Mutational analysis of a minibinder against a Trichoplusia ni galectin

The surface covered on this Trichoplusia ni galectin comprised its C-terminal strand, a short neighbouring strand and a proline-rich N-terminal stretch. The binder was a 63-residue, five-stranded protein whose fourth strand paired with the target's C-terminal strand. No measurements entered this work; every structure and outcome was computed.

Target sequence: MEGTRSEEPYSVQLNGNVSRAPPWPRPRSSNEKMFLIPKQLDVEDKIIISCRLRDDPSEFKIGLATGYDQPDYNNLACQFEMLLKEQDKYTVRIISNGQYNDQFGGPASEVYGGNKNTFFRMEFQIRNRNQMDIFVEESHITSINLMHSLESIRFLTVNGDIDRVVSLNFEFGPSS

Starting binder: EEEVVEIEVGEDITIVVVIAEGQIVGVQLQWRIRDGIVRIIITILIDEDGDVKVEVKAYKRKR

Computed backbone of the complex, before any changes:
């Protein structure tokens, strides 16, 4: 199939040979999952993640981190945190040089359907160089200021009571 | 144990997927021919058995 002279999309099934690739960051514990973002982020890019939660989850975090060889948890462009037991709330924050800056939050019921919902879906969209939109289950929940350069955001991080990542969707470039 | 899978998308792009313990832990784009590509959509699905399906759509401006 020729496919590079037109706007036709390519579709592939996973179909590869084992080869040598650059070293990838490794999880440091069973509660940490991390993904190198495959391309430098730019305006209008989207990152969408779906996770299966553990049974009776207590807390989990999903975020965009700076760092080179591994996520720098002292410098997160965004951290979404869900606290489901006694606090029953979520927060969206920026962490800069270890300092927490809570940008938004609310009751967990605004973004999570409760115990029978075993899946959680979240989207980060770069609105412009200074602003990122955050969606949960396709609903816009807030927009936050970007205090870290787009060039420095290299990792999607997952921590806490998440059983596994079910899907990742990266959309680079303008929608139209 | 890491498993590295390379996926060639036409002549323009290689996608590298790193899998550890049945989980995708890394995705990287390697451009073979960068010229004219204006939009890329990467969809990665992982089923309960750990089988991975990757779909890539690349949109290219004609030169």
């Amino acid at each position: 199939m020729e496919g590079t002279r037109s706007e036709e999309p390519y579709s592939v099934q996973l179909n590869g040979n084992v080869s040598r690739a650059p070293p990838w960051p490794r999880p440091r514990s069973s509660n940490e999952k991390m993904f190198l973002i495959p391309k430098q982020l730019d305006v209008e890019d989207k990152i969408i993640i779906s996770c299966r939660l553990r049974d009776d989850p207590s807390e989990f975090k999903i975020g965009l981190a700076t760092g080179y060889d591994q996520p720098d948890y002292n410098n997160l462009a965004c951290q979404f945190e869900m606290l489901l037991k006694e606090q029953d709330k979520y927060t969206v924050r920026i962490i800069s040089n270890g300092q927490y800056n809570d940008q938004f939050g609310g009751p967990a019921s605004e973004v999570y359907g409760g115990n029978k919902n075993t899946f959680f879906r979240m989207e980060f969209q770069i609105r412009n160089r200074n602003q990122m939109d955050i969606f949960v289950e396709e609903s816009h929940i807030t927009s936050i200021n970007l205090m870290h350069s787009l060039e420095s955001i290299r990792f999607l991080t997952v921590n806490g009571d998440i059983d596994r990542v079910v899907s990742l969707n990266f959309e680079f470039g303008p929608s139209s | 144990e890491e498993e590295v899978v390379e996926i060639e998308v036409g002549e323009d792009i290689t996608i590298v997927v790193v899998i550890a313990e049945g989980q995708i832990v890394g995705v990287q784009l390697q451009w073979r021919i960068r010229d004219g590509i204006v939009r890329i959509i990467i969809t990665i699905l992982i089923d309960e058995d750990g089988d991975v399906k990757v779909e890539v759509k690349a949109y290219k401006r004609k030169r």

All mutations were in the binder. Each mutant was made from, and compared with, the running best, initially the starting binder. Mutations were carried forward only where stated.

Mutant 1 carried Leu29Val and Ile46Lys. Leu29 had lain against target Pro38 and Lys39, and the Ile46 backbone had hydrogen-bonded to target Arg164 and Val166. Predicted binding was far looser than for the running best. The binder could not be placed reliably. A charge at position 46 may have disturbed strand pairing, although neither mutation was isolated.

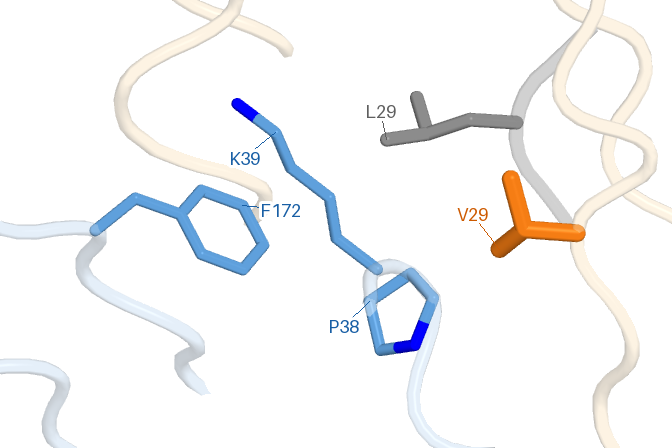
Leu29Val near target Pro38, Lys39 and Phe172, with the old side chain gray, the new one orange and target residues blue. The close-ups each come from a single predicted structure, whose polar contacts are dashed; the discussion ignores those that don't recur across predictions.

Mutant 2 carried Val18Phe and Leu45Thr. Val18, in strand 2, had contacted target Trp24, while Leu45 had grazed target Val166 and Ser167. Predicted binding held steady. Phe18 additionally reached target Pro22, and Thr45 settled against target Ser167, apparently adding little.

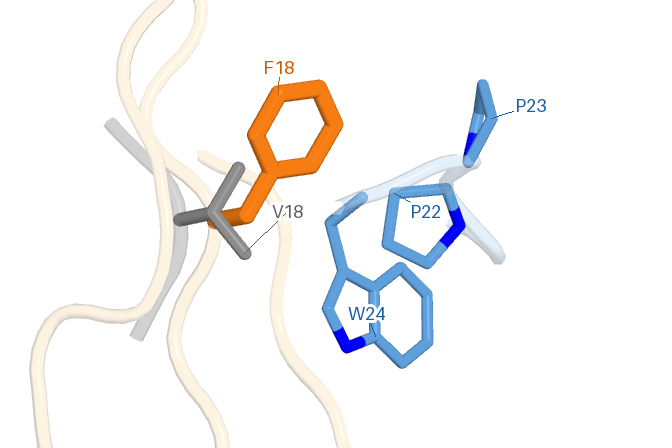
Val18Phe near target Pro22, Pro23 and Trp24.

Mutant 3 carried Glu11His and Lys60Asn. Glu11, in a loop, had made no lasting contact, and Lys60 had brushed target Thr4 to Glu7. The mutant was predicted to rank alongside the running best. Neither new residue engaged the target, suggesting that both were peripheral.

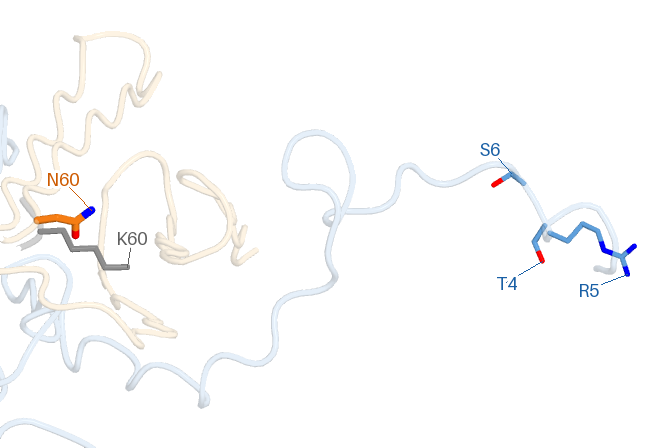
Lys60Asn near target Thr4, Arg5 and Ser6.

Mutant 4 carried Glu6His, Val27Trp, Val38Phe and Leu45Arg. Glu6 had hydrogen-bonded to target Ser19 and Val27 had contacted target Pro38; the others had made only glancing contact. The combination was roughly neutral for predicted binding. In a shifted pose, Trp27 spanned target Leu36, Pro38 and Phe170, but His6 lacked the hydrogen bond. Gains and losses may have cancelled.

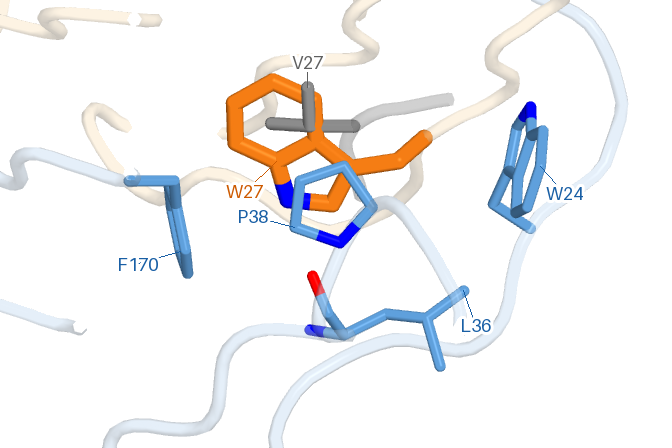
Superposed view of Val27Trp with target Trp24, Leu36, Pro38 and Phe170.

Mutant 5 carried Val54Ile and Glu55Ile in strand 5, where the original residues had contacted target Leu14 and Ser11, respectively. The modelled interaction was essentially unaffected in strength. Both contacts disappeared, so they were probably dispensable or offset by gains elsewhere, such as binder Gln28 meeting target Leu36.

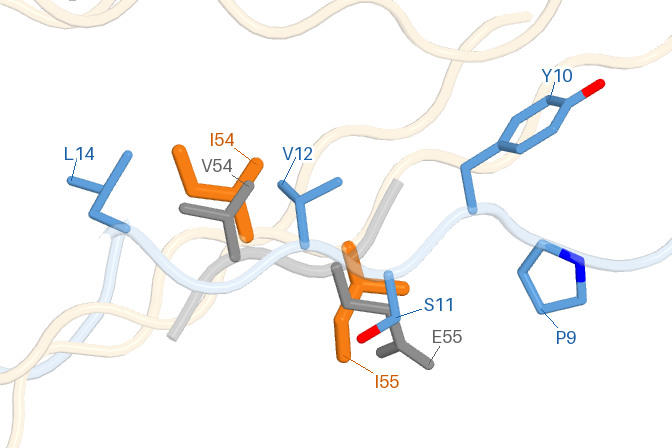
Val54Ile and Glu55Ile near target Ser11, Val12 and Leu14.

Mutant 6 carried Val5Ser and Gly26Tyr. Val5 had rested on target Leu14 and Gly16, while Gly26, in strand 3, had scarcely reached target Trp24, Phe35 and Leu36. Predicted affinity improved, and both mutations were carried forward. Ser5 made little contact, whereas Tyr26 lay against target Trp24, Pro25 and Leu36. Its ring plausibly covered nonpolar surface that glycine could not, although it was not tested alone.

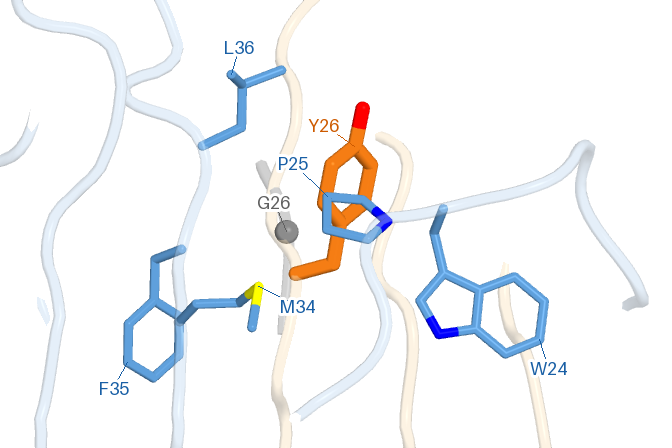
Gly26Tyr near target Trp24, Pro25 and Leu36.

Mutant 7 carried Leu29Val, Ile40Ala, Tyr59Glu and Lys60Val. The first three positions had contacted target Pro38, Phe172 and Pro9, respectively; Lys60 had been marginal. Binding was predicted to be tighter, and all four were carried forward. Those side-chain contacts faded, but Ala40 kept its backbone bond to target Phe172. The pose shifted, and target Met34 gained a backbone bond to binder Val25 and contact with binder Tyr26. Smaller side chains may have let strand 3 settle into place.

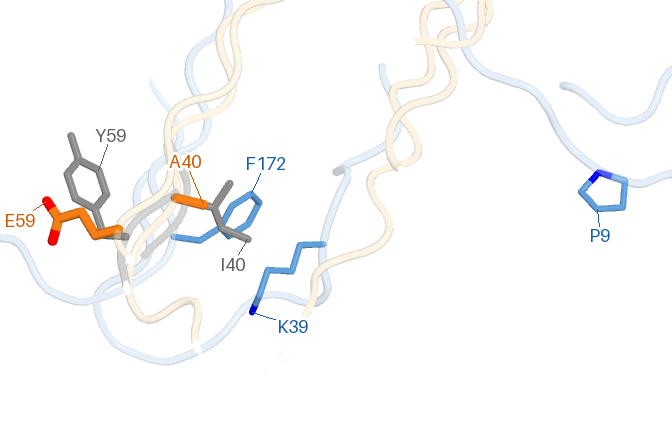
Ile40Ala and Tyr59Glu with target Pro9, Lys39 and Phe172.

Mutant 8 carried Gln28Arg and Val54Ile. Gln28 had contacted target Leu36, and Val54 had skimmed the target's N-terminus. Predicted binding worsened sharply. Arg28 and Ile54 hydrogen-bonded to the target backbone at Pro23 and Val12, respectively, but the pose shifted and binder Tyr26 left target Leu36 and Phe155. The lost packing probably outweighed the new bonds.

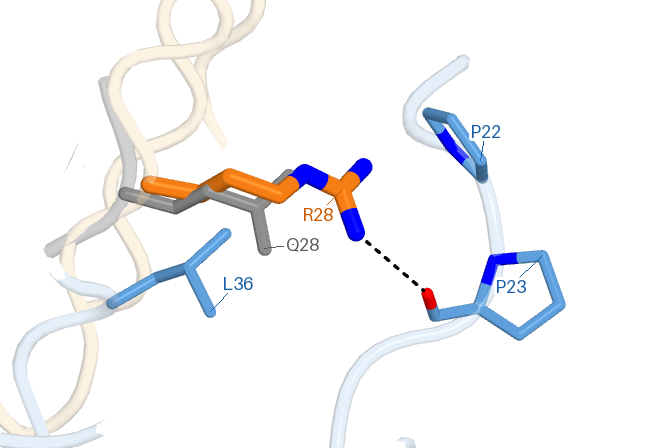
Superposed view of Gln28Arg with target Pro22, Pro23 and Leu36.

Mutant 9 carried Tyr26Gln, Gln30Pro, Ile33Val and Ile46Val. Tyr26 had contacted target Trp24, Pro25, Met34, Leu36 and Phe155. Gln30 had lacked a stable partner, Ile33 had met target Lys39, and Ile46 target Phe35 and Arg164. The mutant ranked far below the running best in predicted binding. It docked differently, with Gln26 at target Ser19 and Ala21, and Val46 retaining only backbone bonds. Lost packing and a proline, which cannot donate a backbone hydrogen bond within strand 3, were both plausible causes.

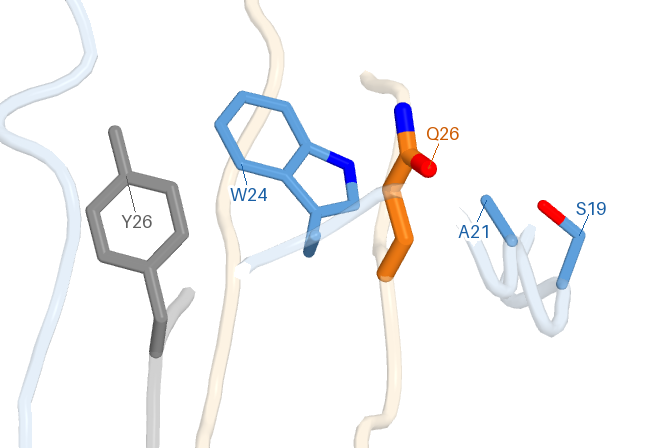
Superposed view of Tyr26Gln with target Ser19, Ala21 and Trp24.

Mutant 10 carried Glu2Gln and Val18Tyr. Glu2 had formed a salt bridge with target Arg26, and Val18 had contacted target Trp24. The pair hurt predicted binding severely. Both new residues hydrogen-bonded to target Arg26, and Tyr18 spread across the surrounding loop, but the pose shifted and binder Tyr26 left target Phe155. The added contacts apparently could not compensate for that displacement and the missing charge pair.

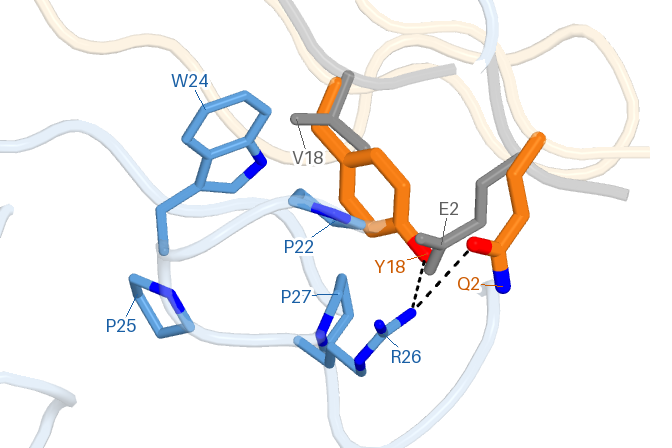
Superposed view of Val18Tyr and Glu2Gln with target Pro22, Trp24 and Arg26.

Mutant 11 carried Gln30Asn, Ile42Val, Leu45Trp and Val54Ile. In strand 4, Ile42 had contacted target Pro38 and paired with target Phe170, while Leu45 had met target Ser167; the others had made little contact. Interaction was predicted to be strongly disfavoured. No dependable pose emerged, leaving the cause unresolved, although altered packing along strand 4 was a possibility.

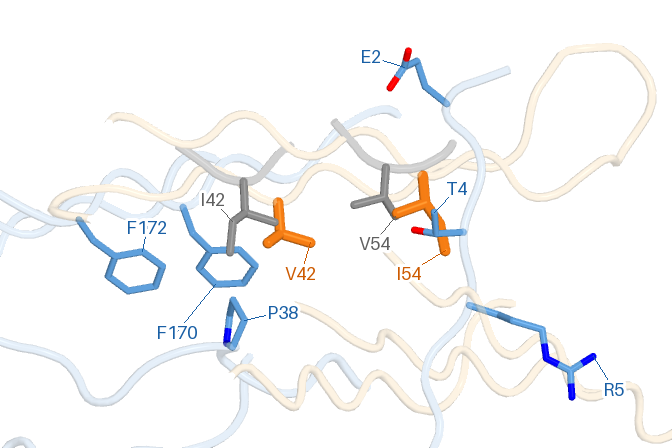
Superposed view of Ile42Val and Val54Ile with target Glu2, Pro38, Phe170 and Phe172.

Mutant 12 carried Trp31Tyr and Ile33Gln. Trp31, in strand 3, had lacked persistent contact, and loop residue Ile33 had touched target Lys39. Predicted affinity improved, and both mutations were carried forward. In a shifted pose, Tyr31 formed a backbone bond with target Pro38 and lay against it and Lys39, which Gln33 also touched. Binder Val29 regained target Pro38. The smaller ring may have allowed strand pairing to extend, although the mutations were not separated.

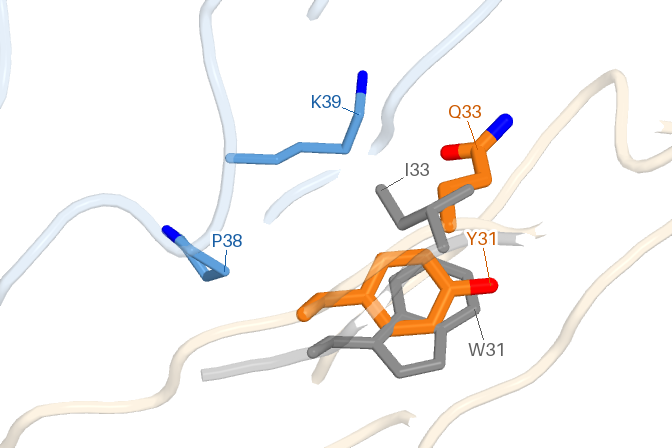
Trp31Tyr and Ile33Gln near target Pro38 and Lys39.

Mutant 13 carried Val25Ala and Tyr31Asp. Val25 had touched target Pro27 and paired with target Met34; Tyr31 had engaged target Pro38 and Lys39. Predicted binding was much looser. Ala25 met target Trp24 instead, and Asp31 found no stable partner, not even the oppositely charged lysine. Strand 3 had probably lost support at both ends.

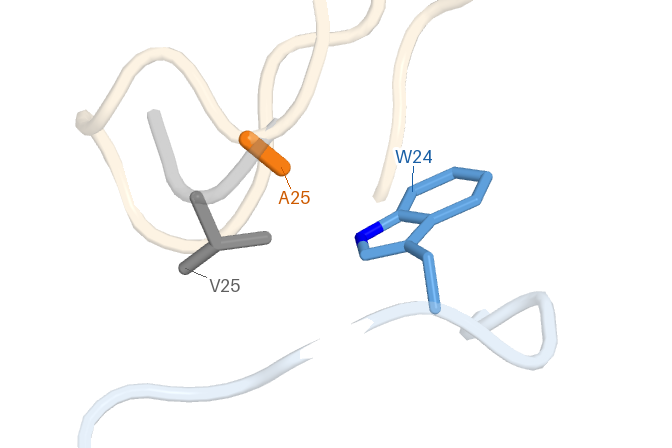
Superposed view of Val25Ala with target Trp24.

Mutant 14 carried Ala40Ile and Glu59Arg. Ala40 had paired with target Phe172, and Glu59 had hydrogen-bonded to target Ser176. Predicted binding worsened. Ile40 added packing against target Lys39 and Phe172, and Arg59 bonded to the backbone of target Pro174. However, the pose shifted, and target Pro38 lost its contact with binder Val29 and backbone bond to binder Tyr31. Bulk at position 40 may have displaced strand 3.

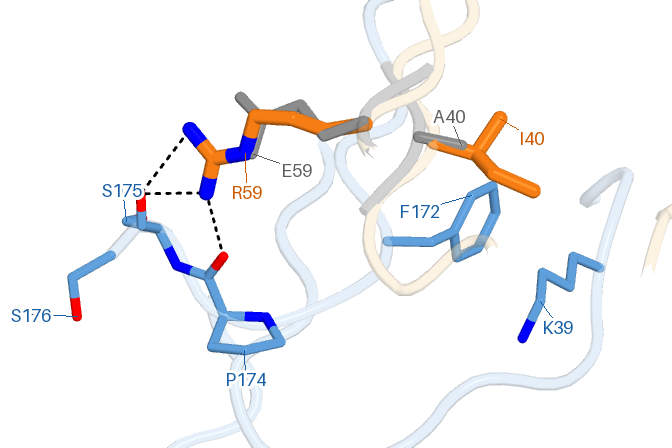
Ala40Ile and Glu59Arg near target Lys39, Phe172, Pro174 and Ser176.

Mutant 15 carried Ala40Tyr and Ile46Val. Ala40 had bonded to target Phe172 through its backbone, and Ile46 had rested against target Phe35 and Arg164. The mutant was predicted to rank below the running best. Tyr40 leaned on target Phe172, Val46 no longer reached target Phe35, and the same interactions with target Pro38 disappeared. This again suggested crowding at position 40, although shortening residue 46 could have contributed.

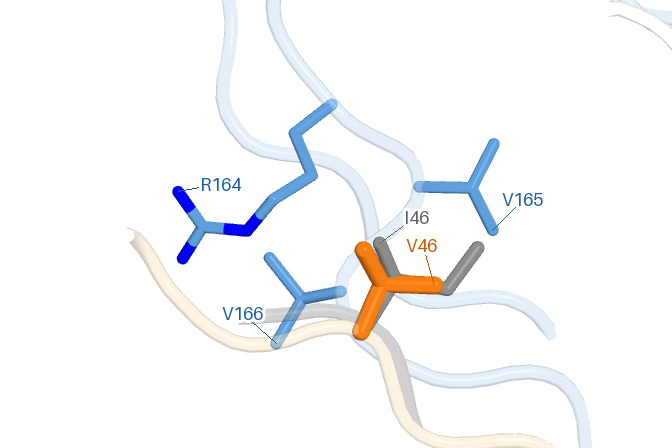
Superposed view of Ile46Val with target Arg164, Val165 and Val166.

Mutant 16 carried Val25Ile and Gln28Tyr. Val25 had engaged target Pro27 and Met34, and Gln28 target Leu36. The change greatly hurt predicted binding. No reliable pose was available to explain why, but strand 3 may have lacked room for larger side chains.

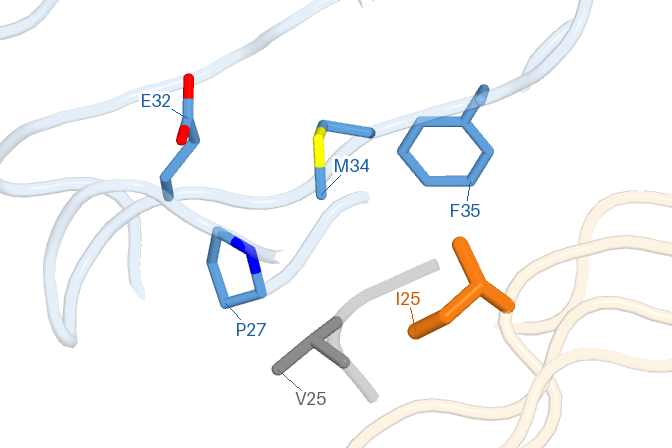
Superposed view of Val25Ile with target Pro27, Glu32, Met34 and Phe35.

The overall best was mutant 12, which had accumulated Val5Ser, Gly26Tyr, Leu29Val, Trp31Tyr, Ile33Gln, Ile40Ala, Tyr59Glu and Lys60Val. It was predicted to bind far better than the starting binder, with a confidently modelled interface.

Final binder: EEEVSEIEVGEDITIVVVIAEGQIVYVQVQYRQRDGIVRAIITILIDEDGDVKVEVKAEVRKR

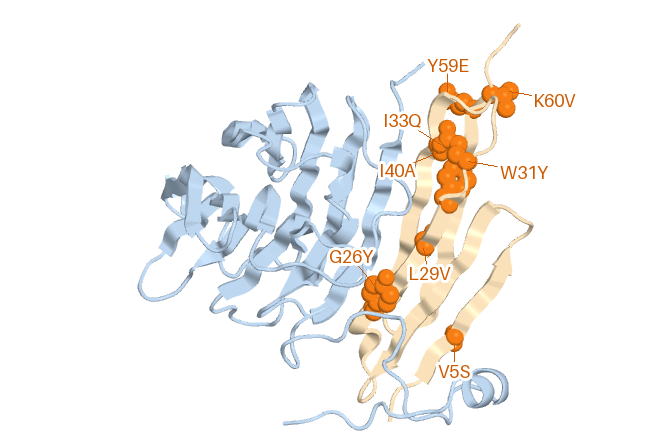
The final complex, with the target pale blue, the binder pale orange and side chains differing from the start as orange spheres.

The predictions favoured a binder that paired with two target strands. Binder positions 40, 42, 44 and 46 made backbone bonds to target Phe172, Phe170, Leu168 and Val166, while positions 25, 27 and 31 paired along target Met34 to Pro38. Because mutations came in groups, side-chain preferences remained inferences. Favoured were tyrosine at 26 for the nonpolar patch around target Trp24 and Leu36, tyrosine at 31 against target Pro38 and Lys39, compact valines at 25 and 29, alanine at 40, and isoleucines at 42 and 46. Binder Glu2 and Arg39 supplied charges complementary to target Arg26 and Glu171. The predictions argued against removing either tyrosine ring, neutralising position 2, resizing 25, enlarging 28 or 40, shortening 42 or 46, charging 46, or placing proline in strand 3. Extra contacts brought no predicted benefit when they cost strand 3 its hold on the target.